Researcher: A methionine sits on a strand of our target, a pentapeptide repeat-containing protein from Petrachloros mirabilis, in a site otherwise made largely of loops. How does the nanobody meet it?

The target sequence is: MPDASIFPFALPQRQPGPLATSPLQRLRESNQCPGCNLQGANLRDASLTRADLRNADLRNADLRNADLRDANLAGATLTGAQLSGTIMPDGLVHP

The starting nanobody is: QVQLVESGGGLVQPGGSLRLSCAASGSLSSFSVVGWYRQAPGEQRESVASMIGGDVPFYADSVKGRFTISRDNAKNTVALQMNSLKPEDTAVYYCHASGRRGGRVVHYWGQGTQVTVSS

The predicted pose of the binder on its target:
Amino acid sequence: MPDASIFPFALPQRQPGPLATSPLQRLRESNQCPGCNLQGANLRDASLTRADLRNADLRNADLRNADLRDANLAGATLTGAQLSGTIMPDGLVHP
Amino acid sequence: QVQLVESGGGLVQPGGSLRLSCAASGSLSSFSVVGWYRQAPGEQRESVASMIGGDVPFYADSVKGRFTISRDNAKNTVALQMNSLKPEDTAVYYCHASGRRGGRVVHYWGQGTQVTVSS
Repeated sequence: MPDASIFPFALPQRQPGPLATSPLQRLRESNQCPGCNLQGANLRDASLTRADLRNADLRNADLRNADLRDANLAGATLTGAQLSGTIMPDGLVHP
Repeated sequence: QVQLVESGGGLVQPGGSLRLSCAASGSLSSFSVVGWYRQAPGEQRESVASMIGGDVPFYADSVKGRFTISRDNAKNTVALQMNSLKPEDTAVYYCHASGRRGGRVVHYWGQGTQVTVSS
């Protein structure tokens, strides 16, 4: 049985961006990245509870073991994302 | 409030197919997760299939390869195509959607549609 009380690493390693405020940096700092380009982002083990990810592009992102409980994913695209062990917004764990 | 209305249930022989549809009074794009649950008599309600963000499906192991969830944005519906039905698929099937309202997640449920698989 998956354990929903997993203790992830504090934060995922940030993917470097050339911008002053990259999408991943914004998400890490504010838990908000609506409409962001997060394609291929490394979000493994990320603590994203209640994150605002509306309309975010998460195609091919690594979300393995991430915690998305209560996250807002309305309009987000996740084709190709790695979701093994991810806690989904409704609390179900993706196998 | 958002209302979810299921249709397409019925009686079918083992090996048969049914297509369930769920119409929503609010835009389905406003939900983080939409999907289908089922509950057989004396059993706990269980997740059958869901779509996260609207484009990635998830299925219970017991239905993988037989059931397909899809959505039709033009009709504002989510559907469950159920093939190769077995008696153990007999249950009331509920449409479900969840999304954030006022900073918390709320859950919406339909009233359910009966699916009976019987020889």

Modeller: Every structure and binding outcome here is a computational prediction, with no assay behind it. Numbering runs sequentially along each chain, without an antibody scheme.

The binder's CDR2 loop rests Ile52 and Phe58 against that methionine, Met88, while its Asp55 and Val56 meet the target around Leu78. In CDR1, Ser32 hydrogen-bonds to the target's backbone, and Val33 lies against target Pro89 and Asp90. In CDR3, Arg100 and Val105 both reach target Asp70.

Researcher: With the starting design as the running best, is the phenylalanine 31 to lysine mutant predicted to retain less affinity?

Modeller: Yes, far less is predicted. Phe31 in CDR1 only grazes target Ala74, yet the lysine mutant cannot be placed reliably on the target. So light a contact doesn't explain the loss, though the ring may support the loop's shape.

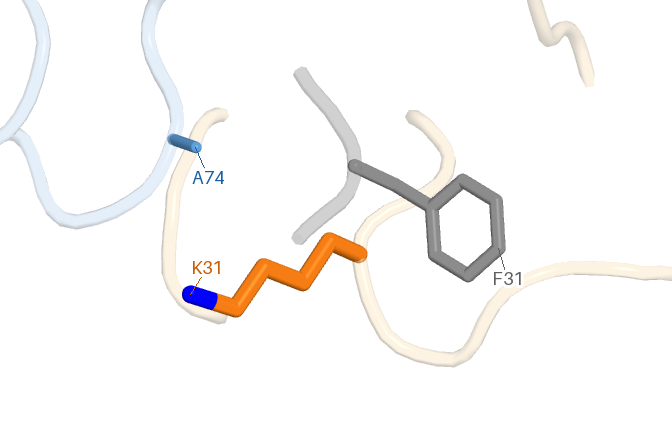
Phenylalanine 31 to lysine is shown beside target Ala74, with the old side chain gray, the new one orange and the target blue. Dashes in these pictures mark polar contacts in a single prediction; the description keeps to bonds found in a majority of the models.

Researcher: Take serine 32 to arginine, glycine 53 to tyrosine and valine 56 to alanine together. Is predicted binding better, worse or the same?

Modeller: Far worse, and no dependable complex emerges. Binder Ser32 normally hydrogen-bonds to the backbone of target Ala71 and Leu73, Gly53 skims the adjoining target loop, and Val56 leans on target Leu78. Crowding is plausible, but this mutant can't tell us which mutation is responsible.

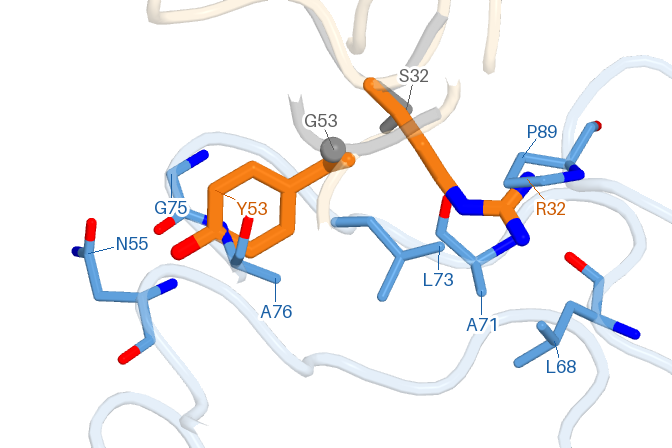
Serine 32 to arginine and glycine 53 to tyrosine are overlaid on the earlier pose, near target Ala71, Leu73, Gly75 and Pro89.

Researcher: Is isoleucine 52 to lysine neutral as far as modelled binding goes?

Modeller: No, it's predicted to be very detrimental. The binder's Ile52 makes a hydrophobic contact with target Met88, and the mutant has no convincing binding position. Lysine probably brings a charge into a greasy patch with little to repay the water it must shed.

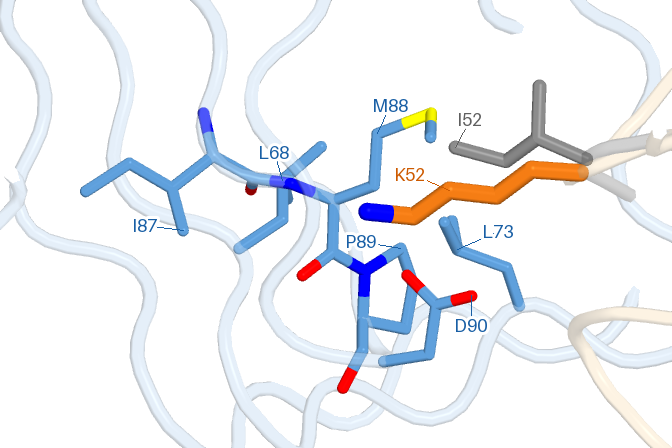
Isoleucine 52 to lysine is overlaid on the earlier pose, among target Leu73, Met88, Pro89 and Asp90.

Researcher: Would serine 32 to aspartate, glycine 54 to glutamate and aspartate 55 to serine disrupt binding?

Modeller: Yes, predicted binding is severely disrupted, leaving the new contacts unknown. The binder's Ser32 and Asp55 both supply hydrogen bonds in the running best, while Gly54 has no lasting contact. Disturbing those bonds could hurt, as could putting acids near backbone carbonyls, but the effects can't be separated.

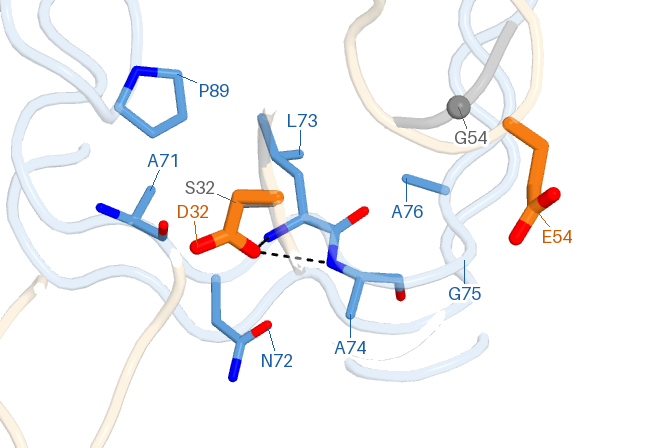
Serine 32 to aspartate and glycine 54 to glutamate appear with target Ala71 through Ala76 and Pro89.

Researcher: Is it correct to say that serine 50 to aspartate outperforms the running best?

Modeller: No, it's predicted to underperform by a wide margin. Ser50 in CDR2 has no steady partner on the target, and the mutant yields no trustworthy complex, so contacts offer no explanation. Perhaps a charge is poorly tolerated beside the hydrophobic patch.

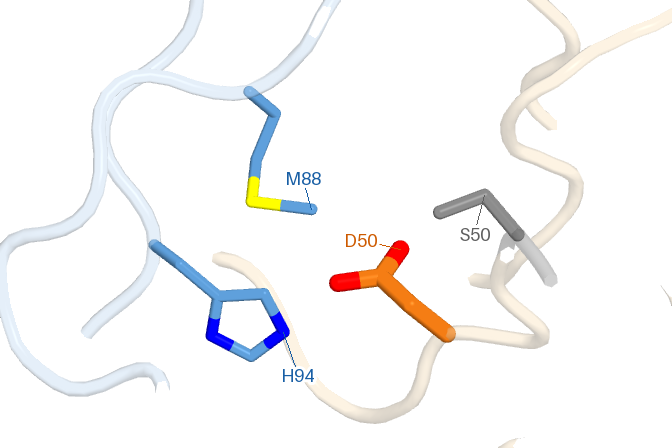
Serine 50 to aspartate is shown with target Met88 and His94.

Researcher: Would glycine 53 to tyrosine, by itself, strengthen the binder's grip?

Modeller: No, the computed grip is much weaker, and the binder's placement becomes uncertain. Its Gly53 brushes target Leu73, Gly75, Ala76 and Leu78. Glycine permits close approach and unusual backbone angles, and tyrosine may spoil either. This mutation is damaging even without its earlier companions.

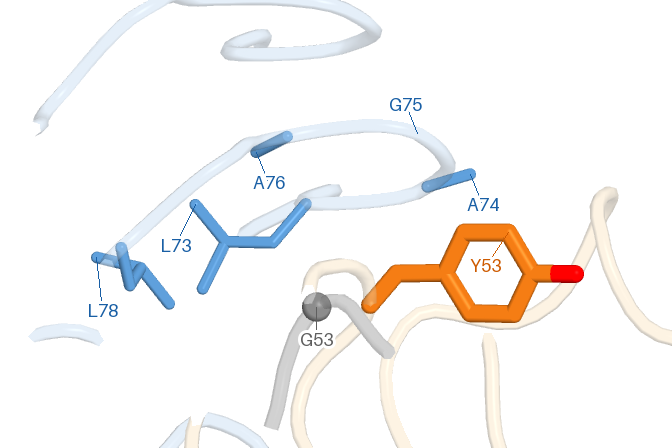
Glycine 53 to tyrosine appears beside target Leu73 through Ala76 and Leu78.

Researcher: Does the serine 29 to proline mutant retain less affinity than the running best?

Modeller: Yes, its expected affinity is far lower. Ser29 in CDR1 only skims target Ala74 and Gly75, but with proline there is no well-defined complex. Proline restricts the backbone and removes an amide hydrogen, so it may distort the loop carrying binder Ser32.

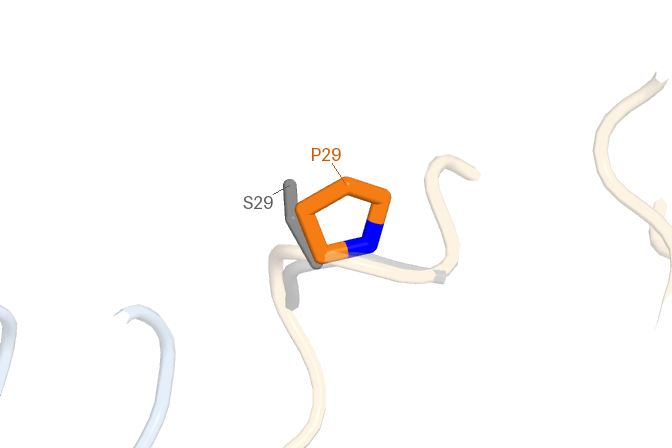
Serine 29 to proline is shown with no target residue near enough to draw.

Researcher: Is serine 32 to valine better, worse or the same for binding?

Modeller: Far worse in the prediction, with no reliable arrangement to inspect. Binder Ser32 nestles against target Leu73 and Pro89 while bonding to the target's backbone. Valine is only a little larger, but it is branched and has no hydroxyl, which suggests that fit or hydrogen bonding matters here.

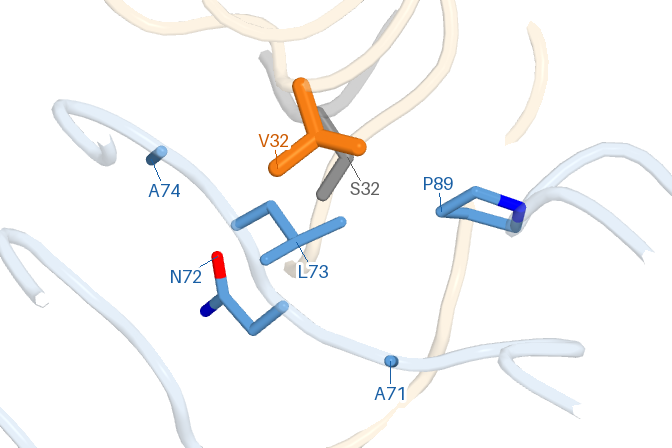
Serine 32 to valine appears with target Ala71 through Ala74 and Pro89.

Researcher: Is aspartate 55 to glutamate a neutral change?

Modeller: No, it's computed to be strongly detrimental. The binder's Asp55 lies against target Thr77 and Leu78, hydrogen-bonding to the backbone of Leu78 and Thr79 and to the Thr79 side chain. The mutant finds no credible fit. Since glutamate keeps the charge, its extra methylene probably carries the carboxylate out of register.

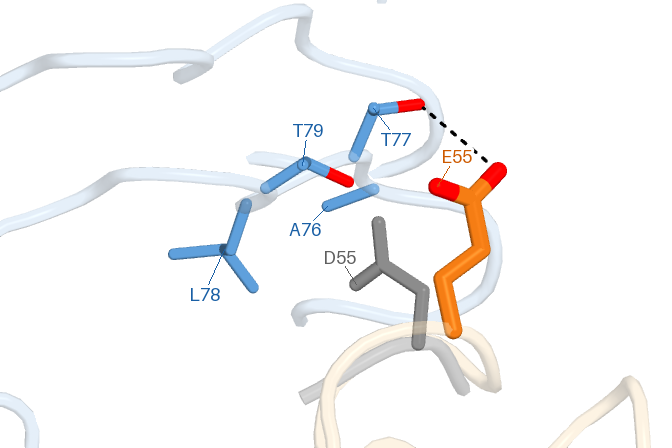
Aspartate 55 to glutamate is shown along target Ala76 through Thr79.

Researcher: Would serine 29 to threonine disrupt binding?

Modeller: No, predicted binding looks about the same. The binder's threonine grazes target Ala74 and Gly75 just as serine does. Unlike proline, it presumably preserves the loop's shape. With nothing gained, the starting design remains the running best.

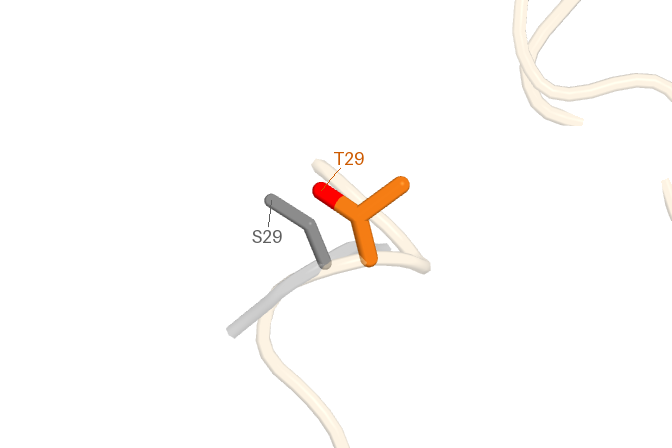
Serine 29 to threonine is shown without target residues, none being close enough.

Researcher: Is it correct that valine 56 to arginine outperforms the running best?

Modeller: Correct, it's predicted to bind better and becomes the running best. Where valine simply rests on target Leu78, arginine keeps that contact, reaches Leu83 and hydrogen-bonds to the backbone of Leu78 and Ala81. Its long hydrocarbon stem seems to suit the leucines, while its tip can donate to carbonyls. Binder Gly54 also gains a backbone-to-backbone hydrogen bond with target Ala76.

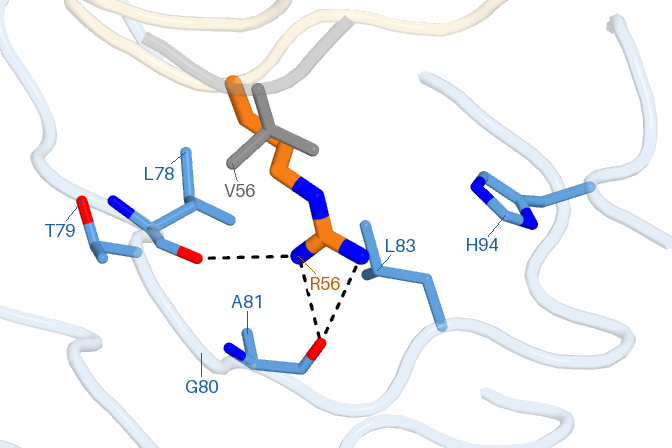
Valine 56 to arginine appears with target Leu78, Ala81, Leu83 and His94.

Researcher: With Arg56 carried forward, would serine 32 to valine strengthen the grip?

Modeller: No, it greatly weakens the modelled grip. This time the contacts can be read: valine sits against target Asn72, Leu73 and Pro89, but serine's hydrogen bonds to the Ala71 and Leu73 backbone are gone. Binder Val33 also loses its contact with target Pro89. New packing by the binder's Phe58 and Arg100 apparently can't make up for the missing hydroxyl.

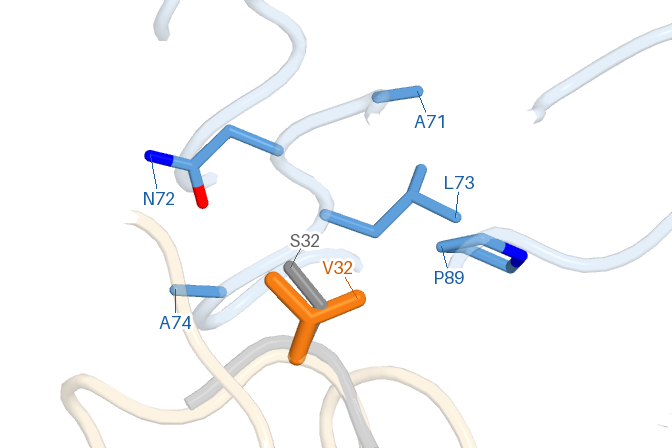
Serine 32 to valine is drawn against target Ala71, Asn72, Leu73, Ala74 and Pro89.

Researcher: Does combining serine 32 to tyrosine, arginine 56 to methionine and serine 98 to histidine leave less affinity?

Modeller: Yes, far less is predicted, and the geometry is unresolved. Tyrosine is probably too large for binder Ser32's niche, and methionine can't reproduce Arg56's hydrogen bonds. Ser98 in CDR3 has only a glancing contact with target Asp90 to lose. Any of these mutations could contribute.

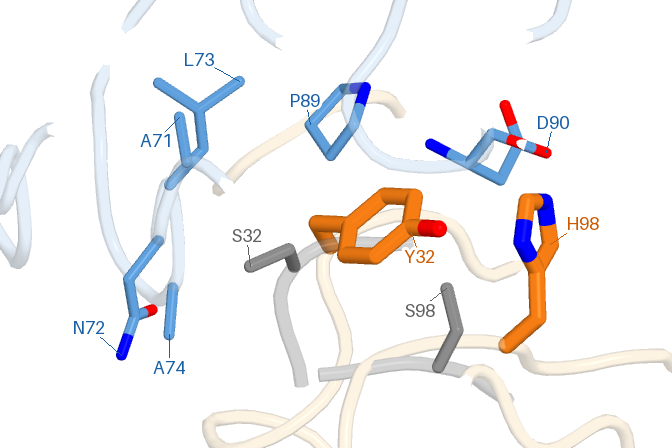
Serine 32 to tyrosine and serine 98 to histidine appear with target Ala71, Leu73, Pro89 and Asp90.

Researcher: Is arginine 56 to alanine better, worse or the same as the running best?

Modeller: Worse, by the prediction. Alanine still touches target Leu78, but gives up the backbone hydrogen bonds and the reach to Leu83. Although binder Arg100 gains packing against target Arg50, the result suggests that arginine's length and polar tip are useful at position 56, so it stays.

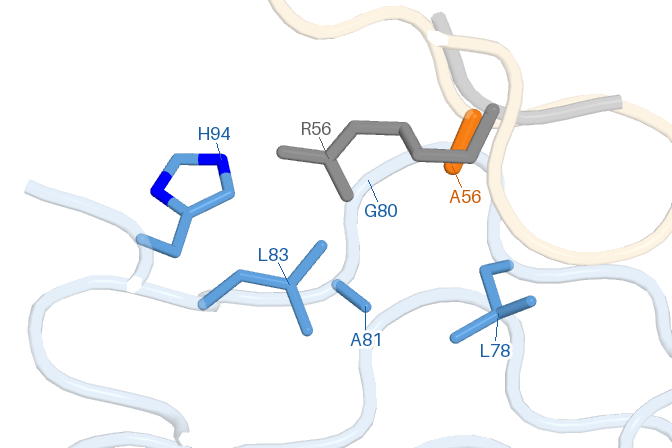
Arginine 56 to alanine is shown near target Leu78, Ala81 and Leu83.

Researcher: Are serine 32 to tryptophan, isoleucine 52 to tryptophan and arginine 100 to asparagine neutral together?

Modeller: No, they're expected to be highly detrimental, and no clear binding mode survives. Bulky rings replace binder Ser32, beside target Leu73, and binder Ile52, beside target Met88. Asparagine may also fall short of target Asn72 and the Arg50 backbone, which binder Arg100 reaches. Overfilling seems likely, but no single cause is isolated.

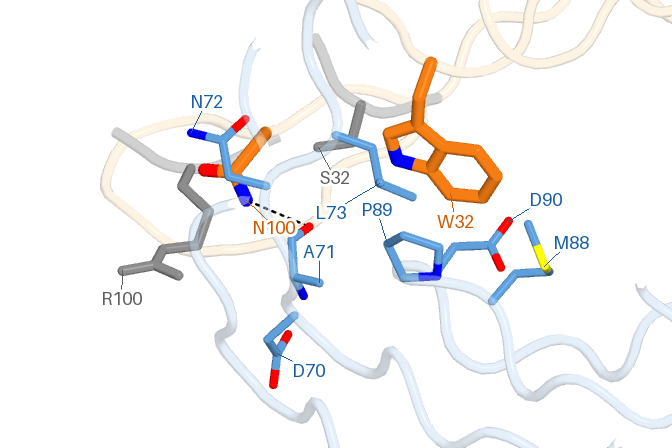
Serine 32 to tryptophan and arginine 100 to asparagine appear with target Asp70 through Leu73 and Met88 through Asp90.

Researcher: Would serine 50 to glycine disrupt binding?

Modeller: No, it enhances predicted binding and joins Arg56 in the running best. Neither serine nor glycine contacts the target steadily, but binder Phe58 now regains its packing against target Met88 and adds Leu92. The effect looks indirect: removing a side chain may let that ring settle, which would also fit the poor result with the larger aspartate.

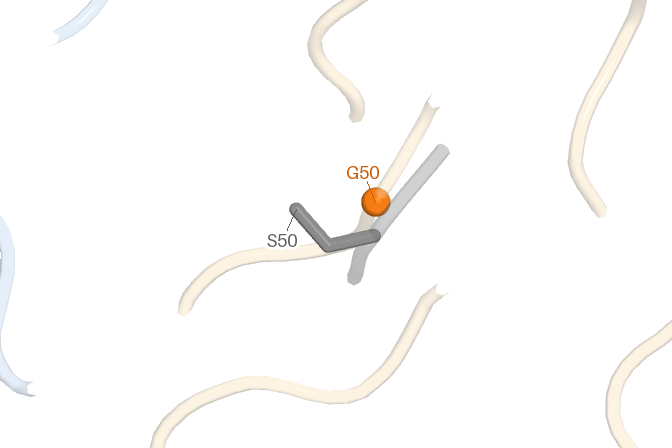
Serine 50 to glycine is shown with no target residue within drawing distance.

Researcher: Is it correct that glycine 54 to asparagine, valine 105 to tyrosine and histidine 107 to glutamine together outperform the running best?

Modeller: Correct, computed binding improves, and all three are kept. Binder Asn54 preserves the backbone bond to target Ala76, and also touches Gly75 and hydrogen-bonds to its backbone. In CDR3, valine meets only target Asp70, whereas tyrosine's broad ring also covers Pro89 and Asp90. Binder Gln107 has less contact with Asp90 than histidine does.

Elsewhere, the binder's Asp55 and Arg100 gain packing, while its Arg56 and Arg100 lose hydrogen bonds to the backbone of target Leu78 and Arg50, respectively. The gains seem to outweigh the losses, though no one mutation can take the credit.

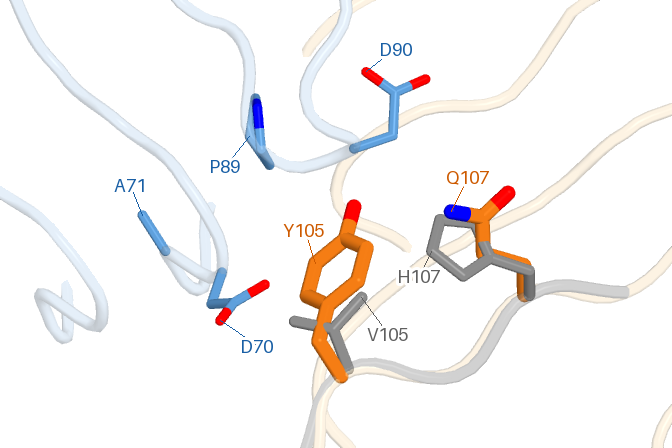
Valine 105 to tyrosine and histidine 107 to glutamine appear with target Asp70, Ala71, Pro89 and Asp90.

Researcher: Which design is best overall?

Modeller: That mutant, which is predicted to bind far better than the start, with a confidently modelled interface. It carries serine 50 to glycine, glycine 54 to asparagine, valine 56 to arginine, valine 105 to tyrosine and histidine 107 to glutamine.

Its sequence is: QVQLVESGGGLVQPGGSLRLSCAASGSLSSFSVVGWYRQAPGEQRESVAGMIGNDRPFYADSVKGRFTISRDNAKNTVALQMNSLKPEDTAVYYCHASGRRGGRYVQYWGQGTQVTVSS

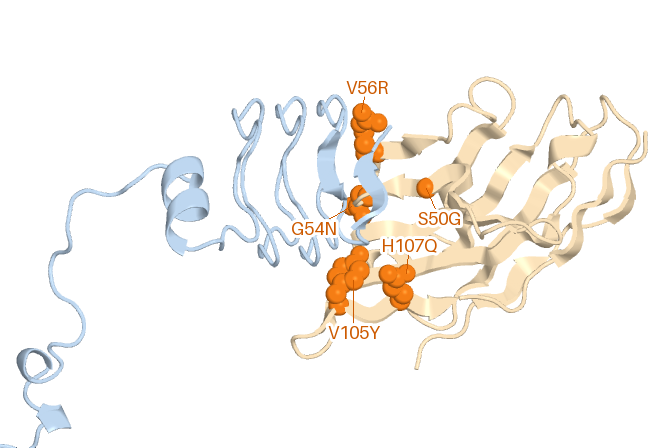
The whole final complex shows the target in pale blue, the binder in pale orange and the changed side chains as orange spheres.

Researcher: So what does this target want from a binder?

Modeller: The predictions favor hydrogen bonds to its exposed loop backbone, alongside hydrophobic packing around its Met88 and Pro89. On the binder, that means a small serine at 32, a short aspartate at 55 and a long arginine at 56 for the bonds, with Ile52 and Phe58 covering the methionine. Glycine is favored at 50 and 53, probably for the room it leaves. Asn54, Tyr105 and Gln107 are supported only as a group.

They argue against lysine at 31 or 52, aspartate at 50, proline at 29 and tyrosine at 53. Even modest swaps, such as valine at 32 or glutamate at 55, are predicted to cost heavily where a side chain is matched to the target's backbone.